# Fitting a nanobody to a bacterial amidase

How does a protein grip a surface where greasy side chains lie among charges and exposed backbone? It has to cover the hydrocarbon while giving a new partner to any polar group it takes out of water. That was the problem facing a nanobody against a bacterial N-acetylmuramoyl-L-alanine amidase.

The target sequence: MRKITLIVIHCSANKAGSALRAADIDRYHRSLGWKCCGYHYVIPTDGTIEAGRPPEMTGAHCKDHNSHSIGICYIGGLDNDGKKPKDTRTEAQKAALRKLIEQLHQRYPKALIVGHHDLNRQKACPCFHVTAEYIDLQP

The starting nanobody: QLQLVESGGGLVQAGGSMRLSCAASGFGFDALMGWHRQAPGKQRELVAKIFFEGTYYDDSVKGRFTISRDNTKNTVYLQMNSLKVEDTAVYYCAARPDAPGEIEEYWGQGTQVTVSS

Co-folded model of the target and the binder:
Amino acid sequence: MRKITLIVIHCSANKAGSALRAADIDRYHRSLGWKCCGYHYVIPTDGTIEAGRPPEMTGAHCKDHNSHSIGICYIGGLDNDGKKPKDTRTEAQKAALRKLIEQLHQRYPKALIVGHHDLNRQKACPCFHVTAEYIDLQP
Amino acid sequence: QLQLVESGGGLVQAGGSMRLSCAASGFGFDALMGWHRQAPGKQRELVAKIFFEGTYYDDSVKGRFTISRDNTKNTVYLQMNSLKVEDTAVYYCAARPDAPGEIEEYWGQGTQVTVSS
Repeated sequence: MRKITLIVIHCSANKAGSALRAADIDRYHRSLGWKCCGYHYVIPTDGTIEAGRPPEMTGAHCKDHNSHSIGICYIGGLDNDGKKPKDTRTEAQKAALRKLIEQLHQRYPKALIVGHHDLNRQKACPCFHVTAEYIDLQP
Repeated sequence: QLQLVESGGGLVQAGGSMRLSCAASGFGFDALMGWHRQAPGKQRELVAKIFFEGTYYDDSVKGRFTISRDNTKNTVYLQMNSLKVEDTAVYYCAARPDAPGEIEEYWGQGTQVTVSS
């Protein structure tokens, strides 16, 4: 069983209100030659928590951190024009993220909760301050 | 060598202020760090923690205590204002290393804070 020390939050880098879902991400990642969706969970704009890659499998979402992490991707992260990074989370996505992260914290109580940007400063993803928003759930 | 060293404790009158310091060696600048305290006969309890720009405070100290970090000095601070006798405890600095796969928390030896009426 993989030792999980990180829960990493991503955005898909899509326009606000994008209709993409986990199946779309899976199709895209398979087209790149990957085994399946690189994230373990995907949260579309309606706030549904959809499964991606099984949690027991190593993800493909964060260089140097895939082997010891769970990756969660919300659909969004670009403004209405698709040009600038922006926190586009719907209220449903915010609620779903918190619910999912609370569940993962119970399973992995020693895992740090970070955004992709916190591990790779060149990325704006996930376009909000993950470490501050979930400070109450940090180990 | 990973090391946490607390300082700044001592005796202070109720209503006073005091600043604790925790010098951290071998931890990354963005490590999860915090202050805990243990009063006589009580369990150790979380007082405050800091992780990147996020800060968290126990309800008993909100509005009175402030945690901060100076990455240039590799030091975490706890500014304690409006001190109460109930704040009397040994204060411990804690940190989680910023290393892949590391989940162990490290602790300093503690510094005594005594608030007299």

However plausible they sound, the structures and binding effects here were computed, not measured. Residues are numbered sequentially along each chain, not by an antibody scheme. Each step mutated the best nanobody so far, the incumbent.

## 1. F52L/I103L

Phe52 in CDR2 lay against target Asp118 and Thr131, and Ile103 in CDR3 against target Lys3, Thr5 and Lys110. With leucine at both, the model found binding about equally likely, and the start remained the incumbent. Both leucines kept those partners, suggesting some latitude in shape.

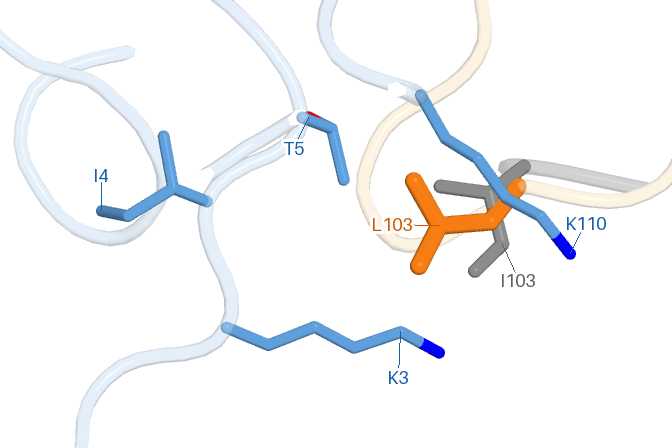
I103L beside target Lys3, Thr5 and Lys110, with the old side chain gray, the new one orange and target residues blue. Each close-up shows one of several predicted models, with close polar atoms joined by dashes; some don't hold up in repeat predictions, and the text doesn't count them.

## 2. F51L

Phe51 in CDR2 covered target Leu112, Val114, Thr131 and Gln138. Leucine here was less likely to bind, by the model. It no longer reached the strand residues Leu112 and Val114, so the ring's reach probably mattered.

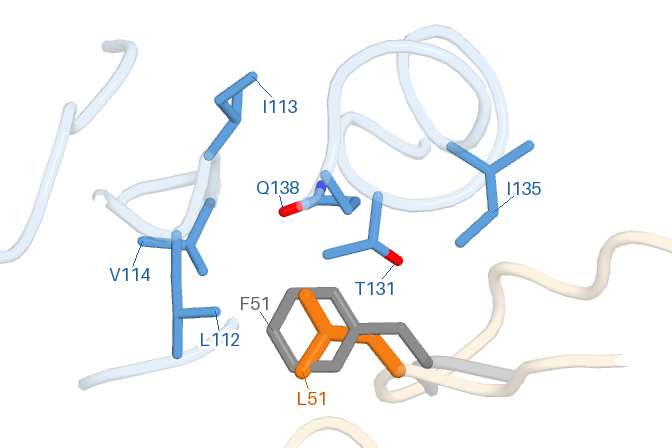
F51L among target Leu112, Val114, Thr131 and Gln138.

## 3. K49N/F52L

Lys49 in CDR2 hydrogen-bonded to the backbone of target Ile135 and Gln138. It became asparagine, while Phe52 again became leucine. The model judged binding far less likely and could not place the nanobody reliably. Since Leu52 had been tolerated earlier, suspicion fell on asparagine, perhaps too short to reach that backbone.

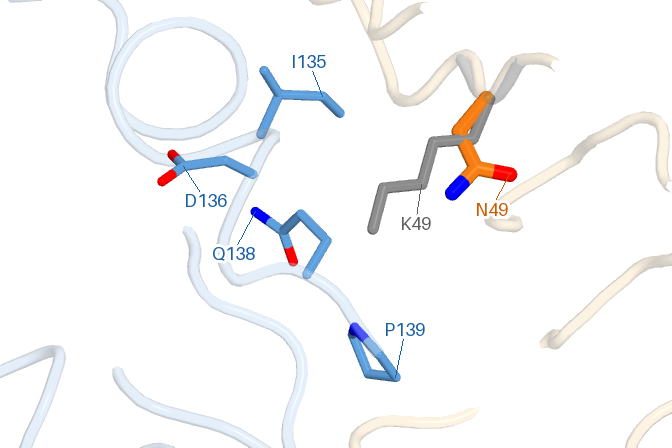
K49N, overlaid on the incumbent's pose, near target Ile135 and Gln138.

## 4. R96Y

Arg96 in CDR3 hydrogen-bonded to the backbone of target Thr5 and Lys110 and leaned on Leu112. Tyrosine lowered the predicted likelihood of binding. It touched target Lys110 and Pro139 but lacked those hydrogen bonds, which packing apparently could not replace.

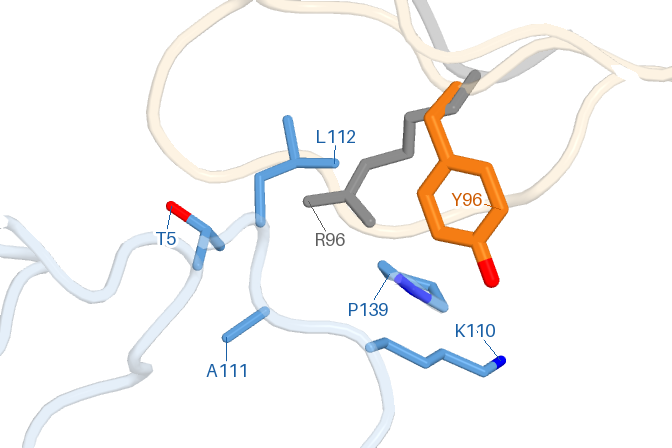
R96Y with target Thr5, Lys110, Leu112 and Pro139.

## 5. K49N/P100S

Asparagine again replaced the backbone-binding Lys49, now with serine for Pro100, a CDR3 residue that grazed target His68. This pair was far less likely to bind, by the model, and had no dependable pose. The mutation shared with step 3 pointed toward Lys49, without isolating it.

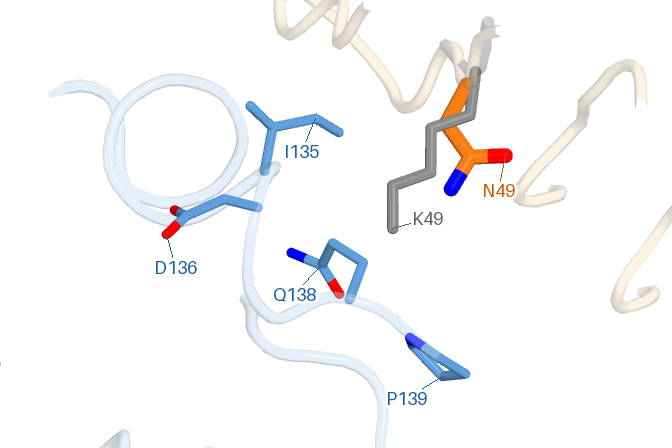
K49N beside target Ile135, Asp136, Gln138 and Pro139.

## 6. G54I/P100T

Gly54 in CDR2, just brushing target Thr131, Ala132 and Ile135, became isoleucine, and Pro100 became threonine. Binding came out far less likely in the model. No convincing complex emerged. Isoleucine may have crowded the target helix or strained its own loop, but either mutation could have been responsible.

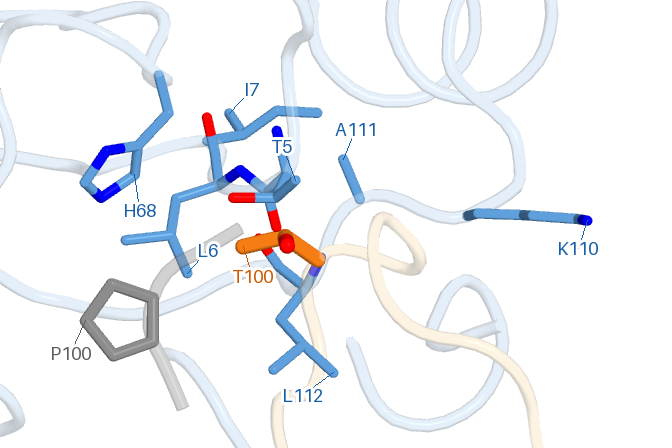
P100T, overlaid on the incumbent's pose, near target Thr5, Leu6 and His68.

## 7. D98V

Asp98 in CDR3 had no consistent partner on the target. With valine there, the nanobody was far more likely to bind, by the model, and became the incumbent. Val98 settled against target Leu6, and binder Glu102 gained a salt bridge to target Lys3, although binder Asp30 lost its bridge to target Arg121. The likely benefit was putting hydrocarbon beside a leucine, in place of a charge that is costly to take out of water.

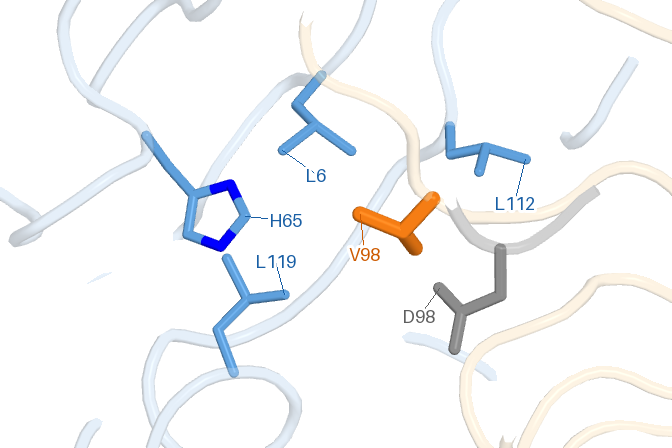
D98V with target Leu6, His65, Leu112 and Leu119.

## 8. L32R/G54L

Leu32 in CDR1, resting on target Leu112, became arginine, while Gly54, beside the target helix, became leucine. The model rated this variant far less likely to bind and left its placement uncertain. Charge against a hydrophobic patch and bulk in place of glycine were both plausible causes.

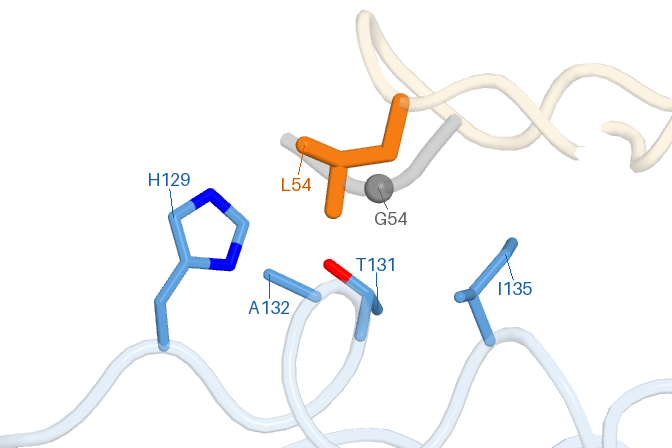
G54L near target His129, Thr131, Ala132 and Ile135.

## 9. K49V/E53H

Lys49 now bonded to the backbone of target Gln138 and Pro139. Glu53 in CDR2 touched target His129 and hydrogen-bonded to Thr131, but sat near the like-charged Asp118. Substituting valine and histidine, respectively, made binding far less likely in the model. There was no trustworthy pose to inspect, but lost hydrogen bonds may have outweighed any relief from repulsion.

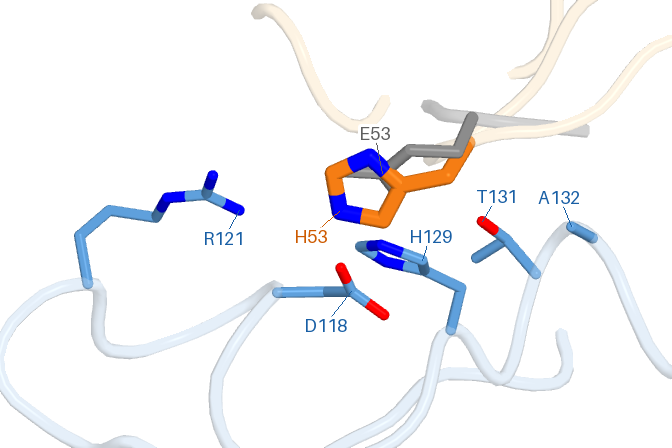
E53H, overlaid on the incumbent's pose, near target Asp118, His129 and Thr131.

## 10. P97R

Pro97 in CDR3 only skimmed target Leu112. By the model, the arginine variant was less likely to bind. Arg97 made equally little contact, while its neighbor Arg96 lost the hydrogen bond to target Thr5. Proline may have helped hold the loop in shape.

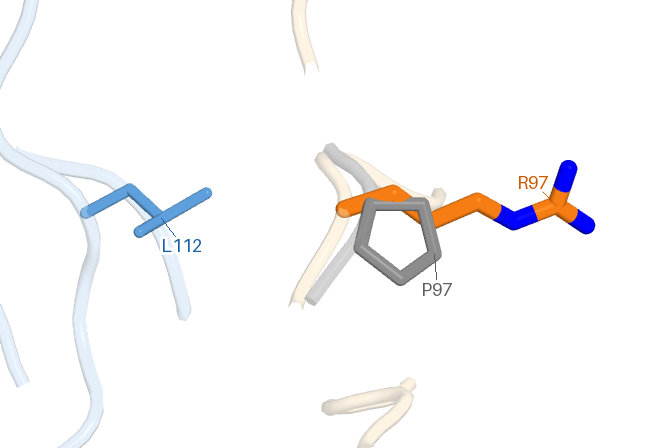
P97R beside target Leu112.

## 11. L32F

Leu32, still against target Leu112, was enlarged to phenylalanine. The predicted likelihood of binding fell sharply. The ring touched target Leu112 and Gln138, while binder Glu102 lost its salt bridge to target Lys3. Extra bulk may have shifted the fit, though the contacts hardly explained so large a drop.

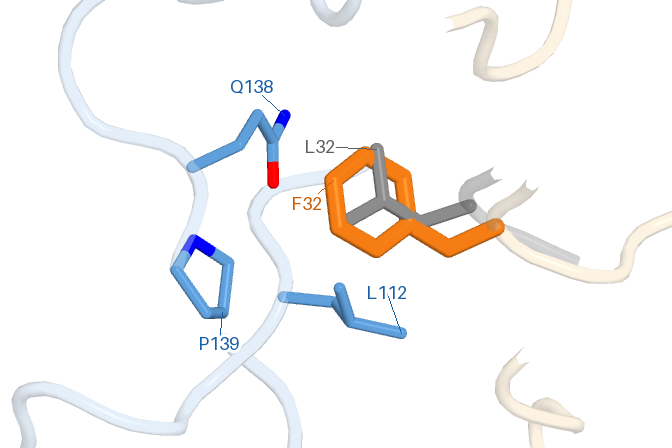
L32F with target Leu112, Gln138 and Pro139.

## 12. R96D

Arg96, bonded to the target backbone at Thr5 and Lys110, became aspartate. The model made this variant far less likely to bind. Asp96 scarcely reached target Leu112 and Pro139. Like tyrosine, it lost the backbone bonds, and its short, negative side chain presumably offered even less in return.

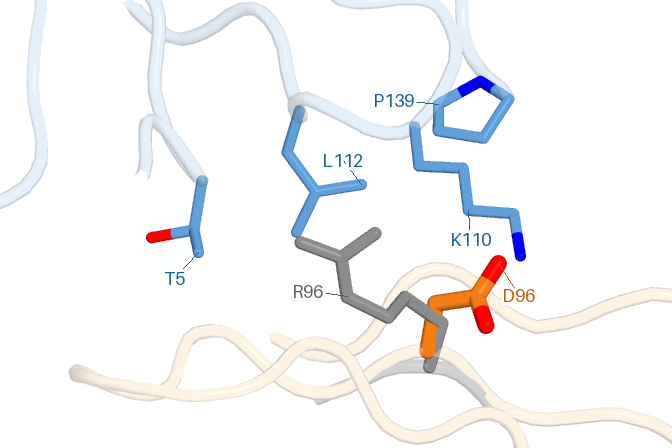
R96D with target Thr5, Lys110, Leu112 and Pro139.

## 13. P100R

Pro100 by now rested against target His68. Arginine made binding more likely, by the model, and joined Val98 in the new incumbent. It kept the His68 contact, and binder Ala99 gained one with target Thr5. No new salt bridge appeared, so a subtle adjustment of the loop was one possible reason.

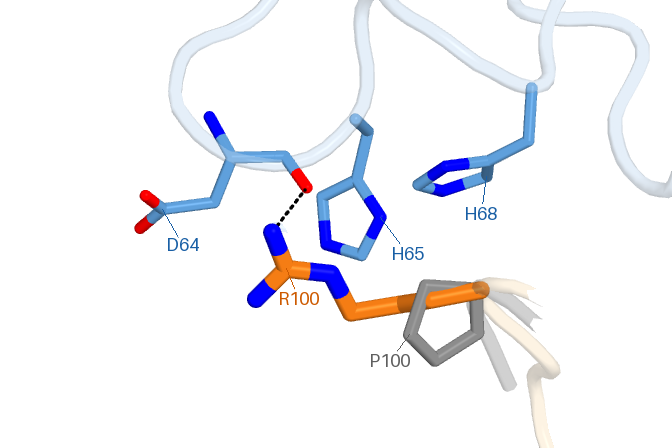
P100R near target Asp64, His65 and His68.

## 14. Y56F/R100F

Tyr56 in CDR2 lay on target Ile135, and Arg100 on target His68. With phenylalanine at both, the nanobody was predicted less likely to bind. Yet Phe56 added target Asp136, and Phe100 added Asp64 and His65, while binder Ala99 left target Thr5. Nonpolar rings may have been poor company for those aspartates, though the two effects could not be separated.

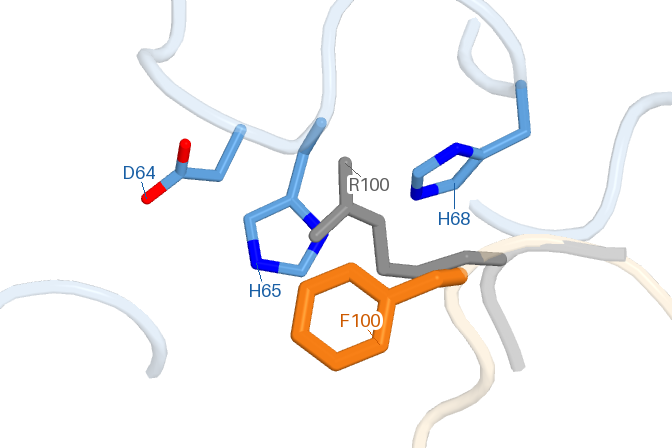
R100F near target Asp64, His65 and His68.

## 15. F51K

Phe51, still covering target Leu112 and Val114, became lysine. Binding was far less likely, according to the model, which found no reliable arrangement. As with leucine the ring was gone, and a charge probably suited this patch even less.

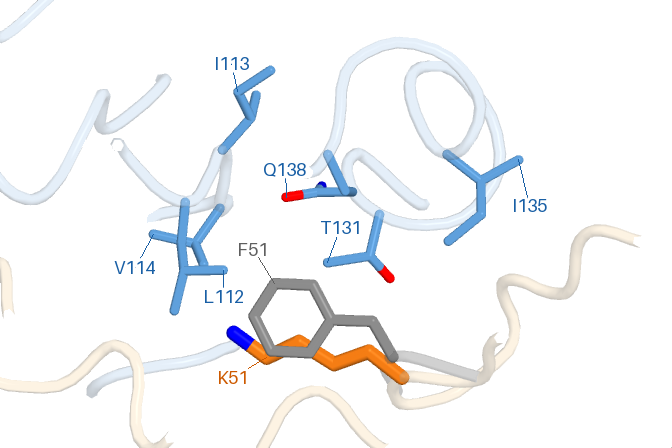
F51K, overlaid on the incumbent's pose, among target Leu112, Val114, Thr131 and Gln138.

## 16. F52H/P97R

Phe52, against target Asp118, Arg121 and Thr131, became histidine, and Pro97, at the edge of target Leu112, became arginine. The pair was more likely to bind, by the model, and both were kept. His52 hydrogen-bonded to target Thr131. Binder Asp30 regained its salt bridge to target Arg121, and binder Glu53 bonded to target His129, no longer close to Asp118. Arg97 still made little contact and had been unfavorable alone, so histidine was the likelier contributor, though it was never tested separately.

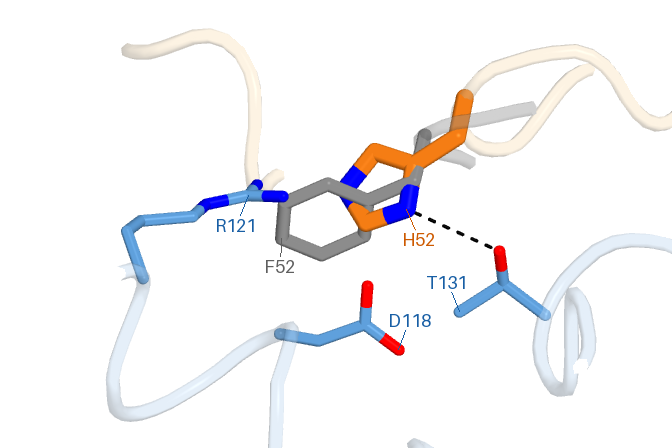
F52H with target Asp118, Arg121 and Thr131.

## What the target asked of a binder

The best design overall carried F52H/P97R/D98V/P100R and, by the model, was far more likely to bind than the start, with a confidently predicted interface.

Its sequence: QLQLVESGGGLVQAGGSMRLSCAASGFGFDALMGWHRQAPGKQRELVAKIFHEGTYYDDSVKGRFTISRDNTKNTVYLQMNSLKVEDTAVYYCAARRVARGEIEEYWGQGTQVTVSS

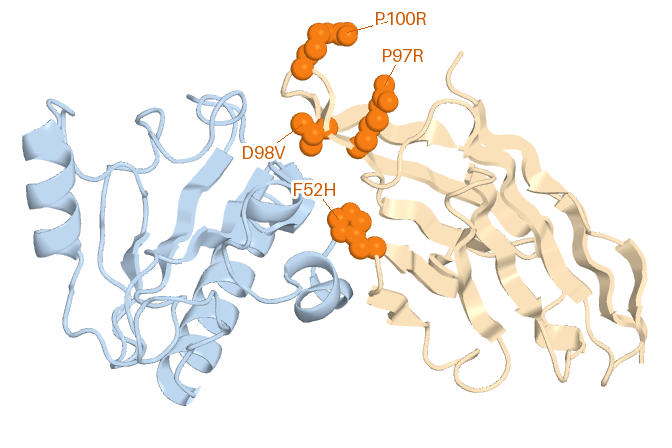
The final complex, with the target pale blue, the binder pale orange and the side chains that differ from the start as orange spheres.

The predictions favored hydrophobic cover for the target strands bearing Leu6, Leu112 and Val114: valine at binder position 98, phenylalanine at 51, and leucine rather than a bulkier ring at 32. Around that core, they favored long, positive hydrogen-bond donors for the target's backbone. These were Arg96, which finally bonded to target Pro139, and, on evidence from paired mutations only, Lys49. At the polar rim, they preferred arginine at 100 and probably histidine at 52.

They disfavored charge on the hydrophobic patch, tyrosine or aspartate at 96, and possibly bulk at Gly54. Touching more of the target was not enough, and the favored side chains generally matched the chemistry they faced.